# Interface chemistry of a minibinder against the nitrite reductase small subunit

The site considered here, on the small subunit of nitrite reductase (NAD(P)H), posed a problem of mixed chemistry. Its strands and loops placed nonpolar side chains among histidines, charged groups and exposed backbone, so a binder had to cover the surface without leaving buried polar groups unpaired.

Target sequence: MNTHVKTPVWIDVGAVTDVPRRGARRVPSPQGDIAIFRTGDGDVFALMDKCPHKGGPLSEGIVHGRAVTCPLHAWNIDLATGEAMGADKGKGCAPVVALRVEDGRLLLSLDGNL

Starting design, a helical minibinder of 90 residues: SLMSLVRRIKKFALKVIGKKIEEKKLEKFLKDKFPSEEDAELFFEQLVLTYEKVKYMEKLGIYNKTYKTLKRIVYNILNEIVKEVKEIEQ

A model of the two together, with the target as the first chain:
């Protein structure tokens, strides 16, 4: 059993409603900006705000279904997994950032070991 | 249909950035890049809505950072689609 598990520190970074549907909000962190996405049906996801292709700001992309199209080179990135999709599958991923929703608030784990 | 979406994207690219796209290559691009026709349609609808927001801001005389960002997003994505479609083998 792995006994070296660090307890996450959850930081309130705003309301779910601050994130537009089919859009995103950028949150700064010590490891770089984090993109928080909200889908058309209201689900939220967090990824590092850096496309695995050439570093495009995913938070400025086009959110559709459960994916985002990067604004630099139009890679489609799965919001749940951070993985490139379609013809670019297997070529890279944006790291997923731990996110919880409690009482309409967005809680991120900004612990650097995630 | 997928071909209806292809024609709408072709028309939109010509209108917005003045560039032509070959329909058969665009069809292949969409099949390769999106998990489904439905997802490609959702993508295009959001791209169009973003452009309409840009045009509405221009109508109101708003040329702030948000306007510039939205315009850049639309133009970059359309230009990248044109570039990638041109690179598709026949």
């Amino acid at each position: 059993m792995n006994t070296h598990v660090k307890t996450p520190v959850w930081i309130d970074v705003g309301a779910v409603t601050d994130v537009p549907r089919r859009g995103a909000r950028r949150v700064p962190s010590p490891q770089g900006d984090i993109a928080i996405f909200r889908t058309g049906d209201g689900d939220v996801f967090a990824l590092m705000d850096k496309c695995p292709h050439k570093g495009g700001p995913l938070s400025e992309g086009i959110v559709h279904g459960r994916a985002v199209t990067c604004p630099l080179h139009a890679w489609n990135i799965d919001l749940a997994t951070g993985e490139a999709m379609g013809a670019d599958k297997g070529k890279g991923c944006a790291p997923v950032v731990a996110l919880r929703v409690e009482d309409g608030r967005l809680l991120l784990s900004l612990d650097g070991n995630l | 249909s997928l071909m209806s979406l292809v024609r709408r994207i072709k028309k939109f690219a010509l209108k917005v950035i003045g560039k032509k796209i070959e329909e058969k290559k665009l069809e292949k691009f969409l099949k390769d890049k999106f998990p489904s026709e439905e997802d490609a349609e959702l993508f295009f609808e959001q791209l169009v809505l973003t452009y309409e927001k840009v045009k509405y801001m221009e109508k109101l005389g708003i040329y702030n950072k948000t306007y510039k960002t939205l315009k850049r997003i639309v133009y970059n994505i359309l230009n990248e689609i044109v570039k990638e479609v041109k690179e598709i083998e026949q």

All structures and effects on binding described here were computational predictions, not laboratory measurements. Each trial introduced mutations into the baseline, meaning the best design up to that point, and was judged against it.

## Helix 3 and the target's strands

Carrying F43N, the binder was predicted to attach less firmly. The phenylalanine in helix 3 had rested against target I62, H64 and T69, whereas asparagine took up no well-defined position. A small amide probably could not replace a broad nonpolar ring on these strands, and F43 was kept.

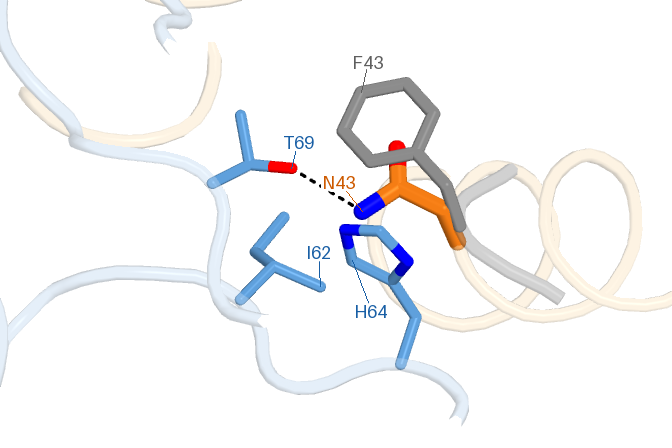
F43N beside target I62, H64 and T69, with the old side chain in gray, the new one in orange and target residues in blue. The close-ups each come from a single predicted structure, whose polar contacts are dashed; some don't hold up in repeat predictions, and the text doesn't count them.

Benchmarked against the baseline, the L42E variant ranked far higher for predicted binding. Leucine had only grazed target H64 and G65. Glutamate lay against target R22 and H64, formed a salt bridge with R22 and hydrogen-bonded to the G65 backbone, suggesting that this polar spot suited a carboxylate. Binder D39 and N76 also gained hydrogen bonds to the backbone of target G65 and P71, respectively. L42E entered the baseline.

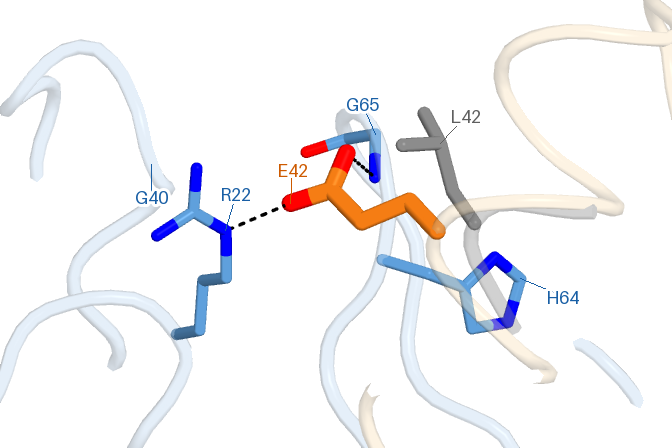
L42E with target R22, G40, H64 and G65.

## Contacts along helices 2, 3 and 4

Where D32I/N76D was introduced, the modelled affinity slipped. I32 in helix 2 settled against target A87, but D76 in helix 4 lost the hydrogen bond to the target P71 backbone. Unlike asparagine, aspartate cannot donate to a carbonyl, which may explain the decline, although the two mutations were not separated. Neither was kept.

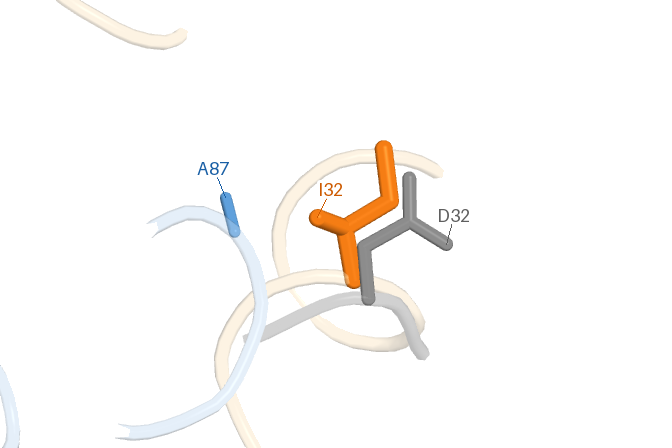
D32I with target A87.

With E42T, the binder was expected to hold the target less firmly. Threonine still touched target H64 but gave up the R22 salt bridge and the G65 hydrogen bond. Like leucine before it, it apparently lacked the charge and polar reach useful here, so E42 stayed.

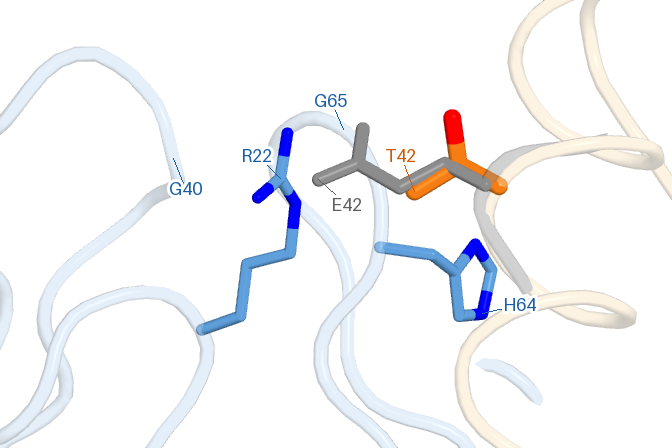
E42T with target R22, G40, H64 and G65.

Compared with the baseline, I73V ranked higher for computed binding. Valine in helix 4 met the same target residues as isoleucine: E60, I62 and P71. Binder T69 gained contact with target E60, while binder K33 stopped packing against target N76. The smaller side chain may have let the helix sit more comfortably, though the contacts did not establish this. I73V was carried forward.

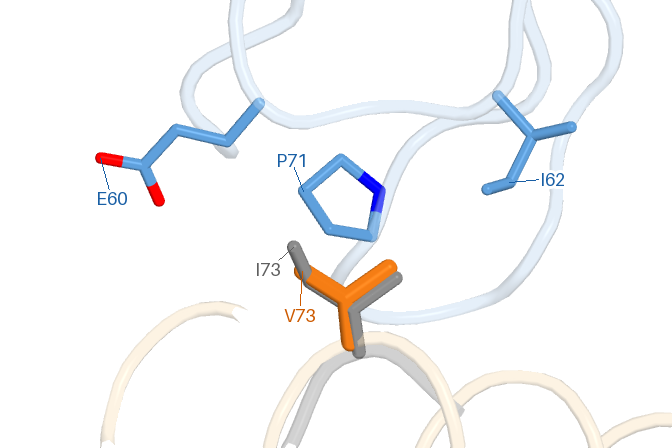
I73V with target E60, I62 and P71.

## Helix 2, the adjoining loop and helix 4

When K33I was made in helix 2, predicted affinity fell sharply. The residue's backbone hydrogen bond to target N76 survived, but its bond to the target A74 backbone disappeared. Isoleucine also could not form the salt bridge with target D88 seen in the starting design. The long, charged side chain seemed to matter, and K33 was retained.

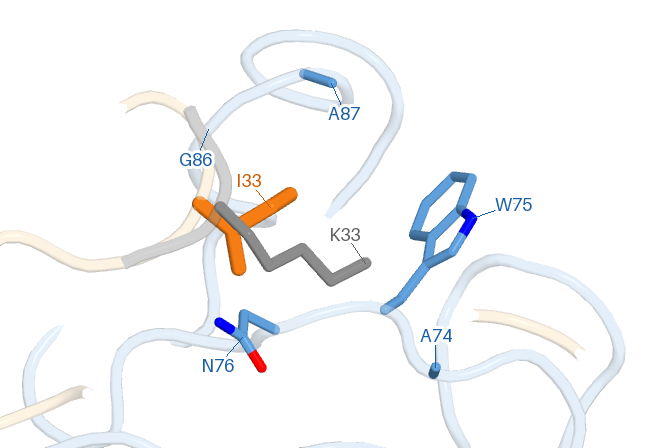
K33I with target A74, W75, N76, G86 and A87.

Bearing F34L, the binder was predicted to attach far less firmly. Phenylalanine in the loop after helix 2 had leaned on target H64, while leucine only brushed target H64 and N76. Binder K33 also lost its hydrogen bond to target A74. The ring plausibly both covered the histidine and braced the loop, and it was kept.

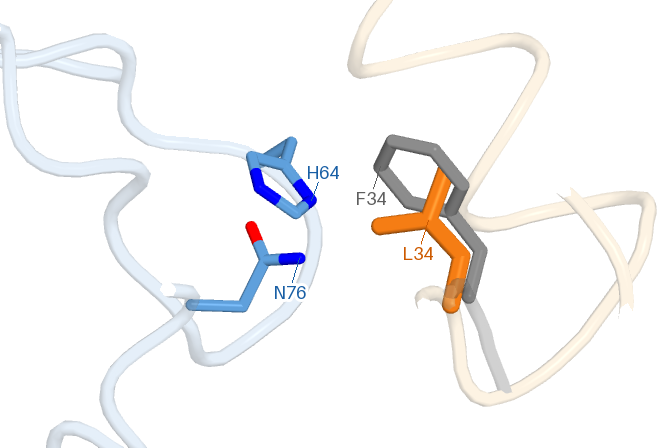
F34L with target H64 and N76.

Set against the baseline, F29Y/E80Q ranked higher for modelled binding. Y29 in helix 2 lightly touched target A74, where phenylalanine had made no consistent contact, and Q80 in helix 4 lay against target H73 and A74 as glutamate had. The added hydroxyl or the removed charge might have helped, but neither was tested alone. Binder K33 lost its bond to target A74, suggesting that this bond was dispensable. Both mutations joined the baseline.

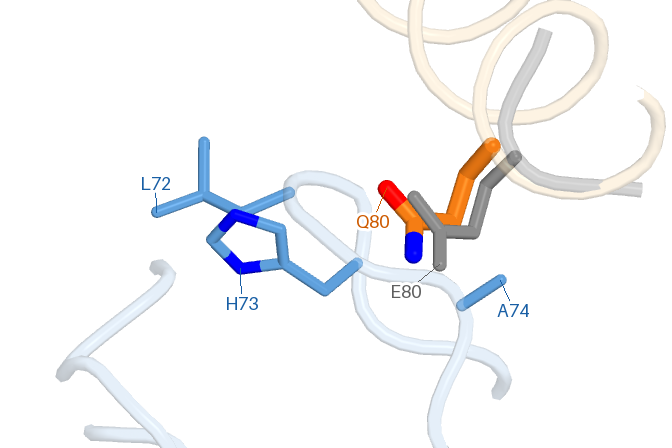
E80Q with target L72, H73 and A74.

Where P35I was made in the loop, computed affinity was roughly preserved. Proline's contact with target M85 was not replaced, and binder D39 lost its packing against target H64 and its hydrogen bond to G65. The contacts did not explain why these losses were tolerated. The baseline kept P35.

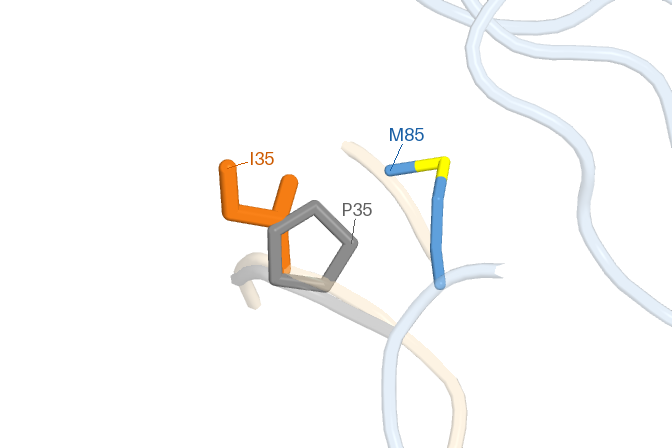
P35I with target M85.

Carrying D32R/T69I, the binder was expected to attach about as firmly as before. R32 preserved the hydrogen bond between its own backbone and that of target A87, I69 in helix 4 still met target E60, and binder K33 regained its bond to target A74. A main-chain interaction can survive a charge reversal, which may account for the tolerance at position 32. Neither mutation was adopted.

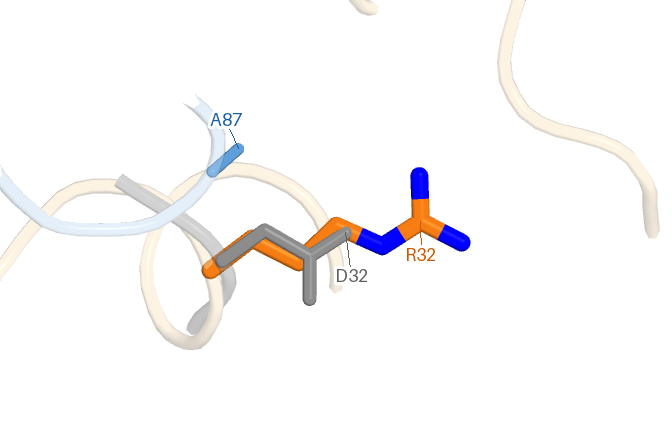
D32R with target A87.

## The surface around target H64 and I62

Relative to the baseline, D32R/D39E ranked far lower for predicted binding. D39 in helix 3 had packed against target H64 and hydrogen-bonded to both H64 and the G65 backbone. The longer glutamate merely skimmed target H64 and M85, and binder P35 lost contact with M85. Gains between binder K33 and target A74, and binder T50 and target I62, did not compensate. Since R32 kept its backbone bond and had been tolerated alongside T69I, D39E was the likelier cause. The pair was dropped.

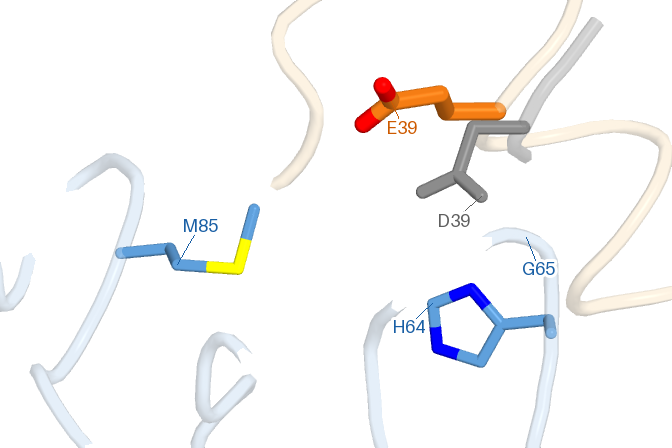
D39E with target H64, G65 and M85.

With D39T in place, modelled affinity dropped steeply. Threonine scarcely reached target H64 and made neither of aspartate's hydrogen bonds. Although binder T50 again met target I62, binder E42 lost its salt bridge with target R22 and its packing against H64. D39, which was retained, thus appeared to help position the next turn of its helix.

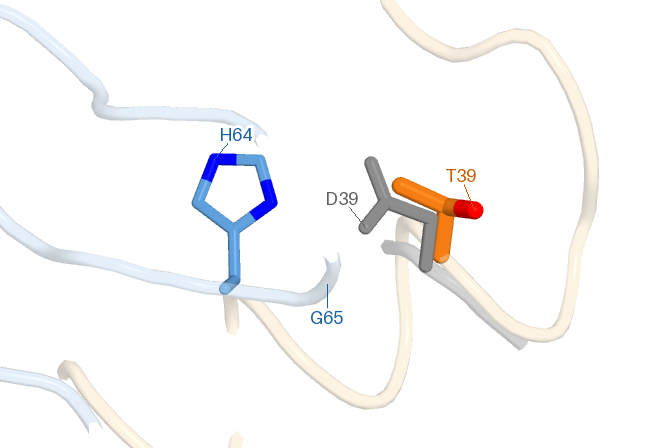
D39T with target H64 and G65.

The binder carrying F43Y was predicted to hold on far less firmly. Tyrosine stayed against target H64 and T69 but lost I62, and binder P35 parted from target M85. Binder K33 bonded to target A74 and binder R72 paired with target E60, without rescuing the variant. The hydroxyl was probably hard to accommodate in a close nonpolar fit, and F43 remained.

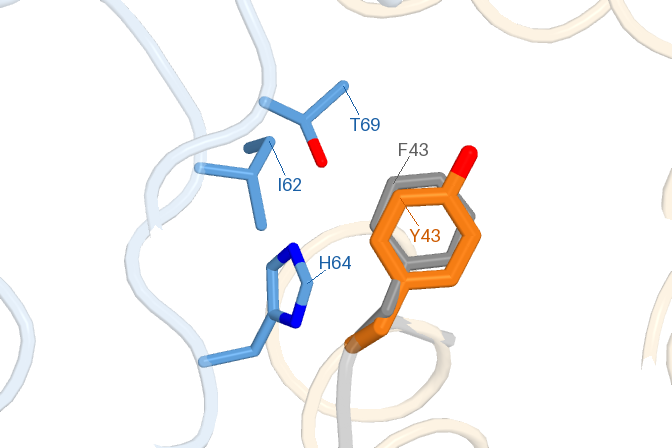
F43Y with target I62, H64 and T69.

Benchmarked against the baseline, D32R/D39Q ranked lower for computed binding. R32 again kept its backbone bond, but Q39 made only glancing contact with target H64, A67 and M85. Binder P35 and I77 lost target M85 and T69, respectively, while binder K33 regained target A74. Like glutamate and threonine, glutamine seemed unable to reproduce aspartate's hydrogen-bond geometry. The baseline was unchanged.

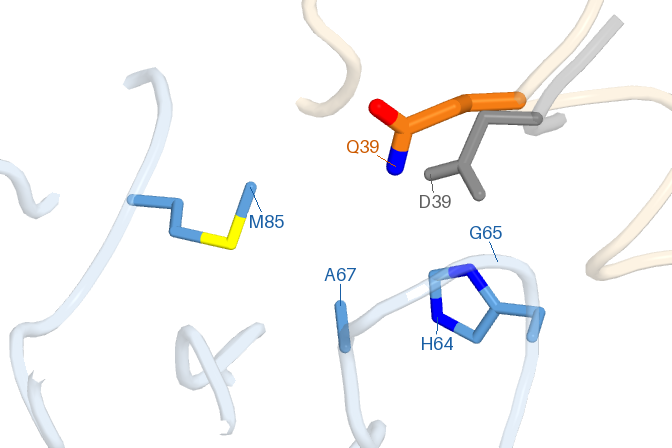
D39Q with target H64, G65, A67 and M85.

## The flanks at target R22 and H73

Where Q46N was made in helix 3, predicted affinity held about level. Glutamine had rested on target R22 and I62. Asparagine kept the I62 contact and hydrogen-bonded to the backbone of target R22 and V63, while binder E45 gained a salt bridge with R22. The cost of stripping water from these polar groups may have offset the new bonds. Q46 was kept.

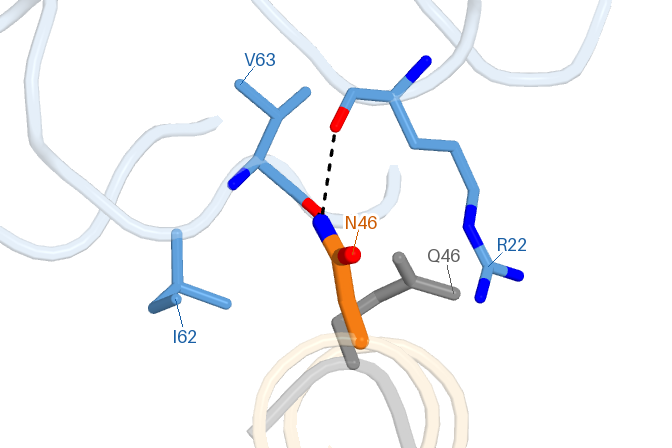
Q46N with target R22, I62 and V63.

Carrying D32E/Q80I, the binder was expected to attach less firmly. E32 maintained the backbone bond with target A87, and I80 still lay against target H73 and A74. Binder I77 lost target T69, while binder K33 regained its bond to target A74. A branched nonpolar residue at position 80 might have shifted helix 4, but the effect could not be assigned to either mutation. Both were discarded.

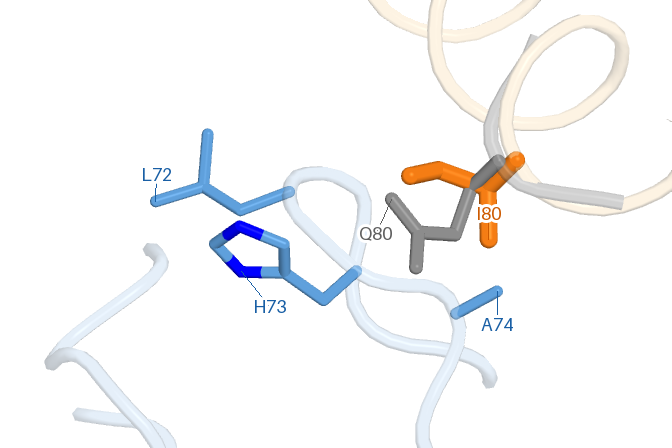
Q80I with target L72, H73 and A74.

## The interface as a whole

The best design carried F29Y/L42E/I73V/E80Q and ranked far above the starting design for predicted binding, with a confidently modelled interface.

Final sequence: SLMSLVRRIKKFALKVIGKKIEEKKLEKYLKDKFPSEEDAEEFFEQLVLTYEKVKYMEKLGIYNKTYKTLKRVVYNILNQIVKEVKEIEQ

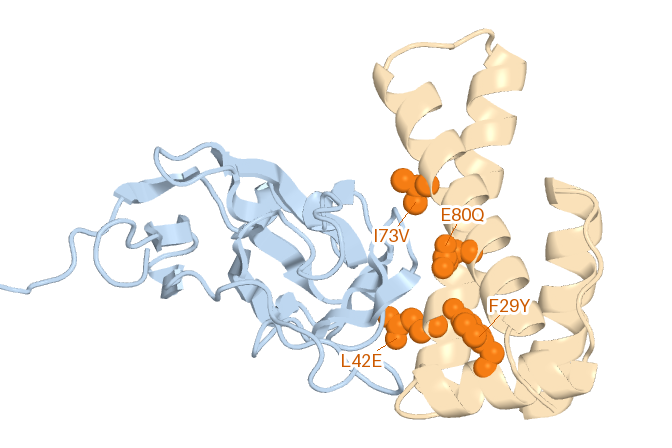
The final complex, with the target in pale blue, the binder in pale orange and the side chains changed by F29Y/L42E/I73V/E80Q as orange spheres.

The predictions favored a binder that surrounded target H64 with both rings and carboxylates. Phenylalanines at binder positions 34 and 43 supplied the packing, aspartate at 39 hydrogen-bonded to target H64 and G65, and glutamate at 42 reached target R22. Lysine was preferred at binder position 33, near target D88, and valine outranked isoleucine at 73, against target I62 and P71. Binder Y29 and Q80 were favored as a pair. Binder positions 32, 35, 46 and 69 tolerated some substitutions without clear gain.

The changes that the predictions argued against included several that looked conservative: leucine at binder position 34, tyrosine at 43 and, by inference from a paired mutation, glutamate at 39. Also disfavored were a small polar residue at 43 and the uncharged replacements tried at 33, 39 and 42. Around target H64, exact side-chain length and shape appeared to matter as much as chemical class.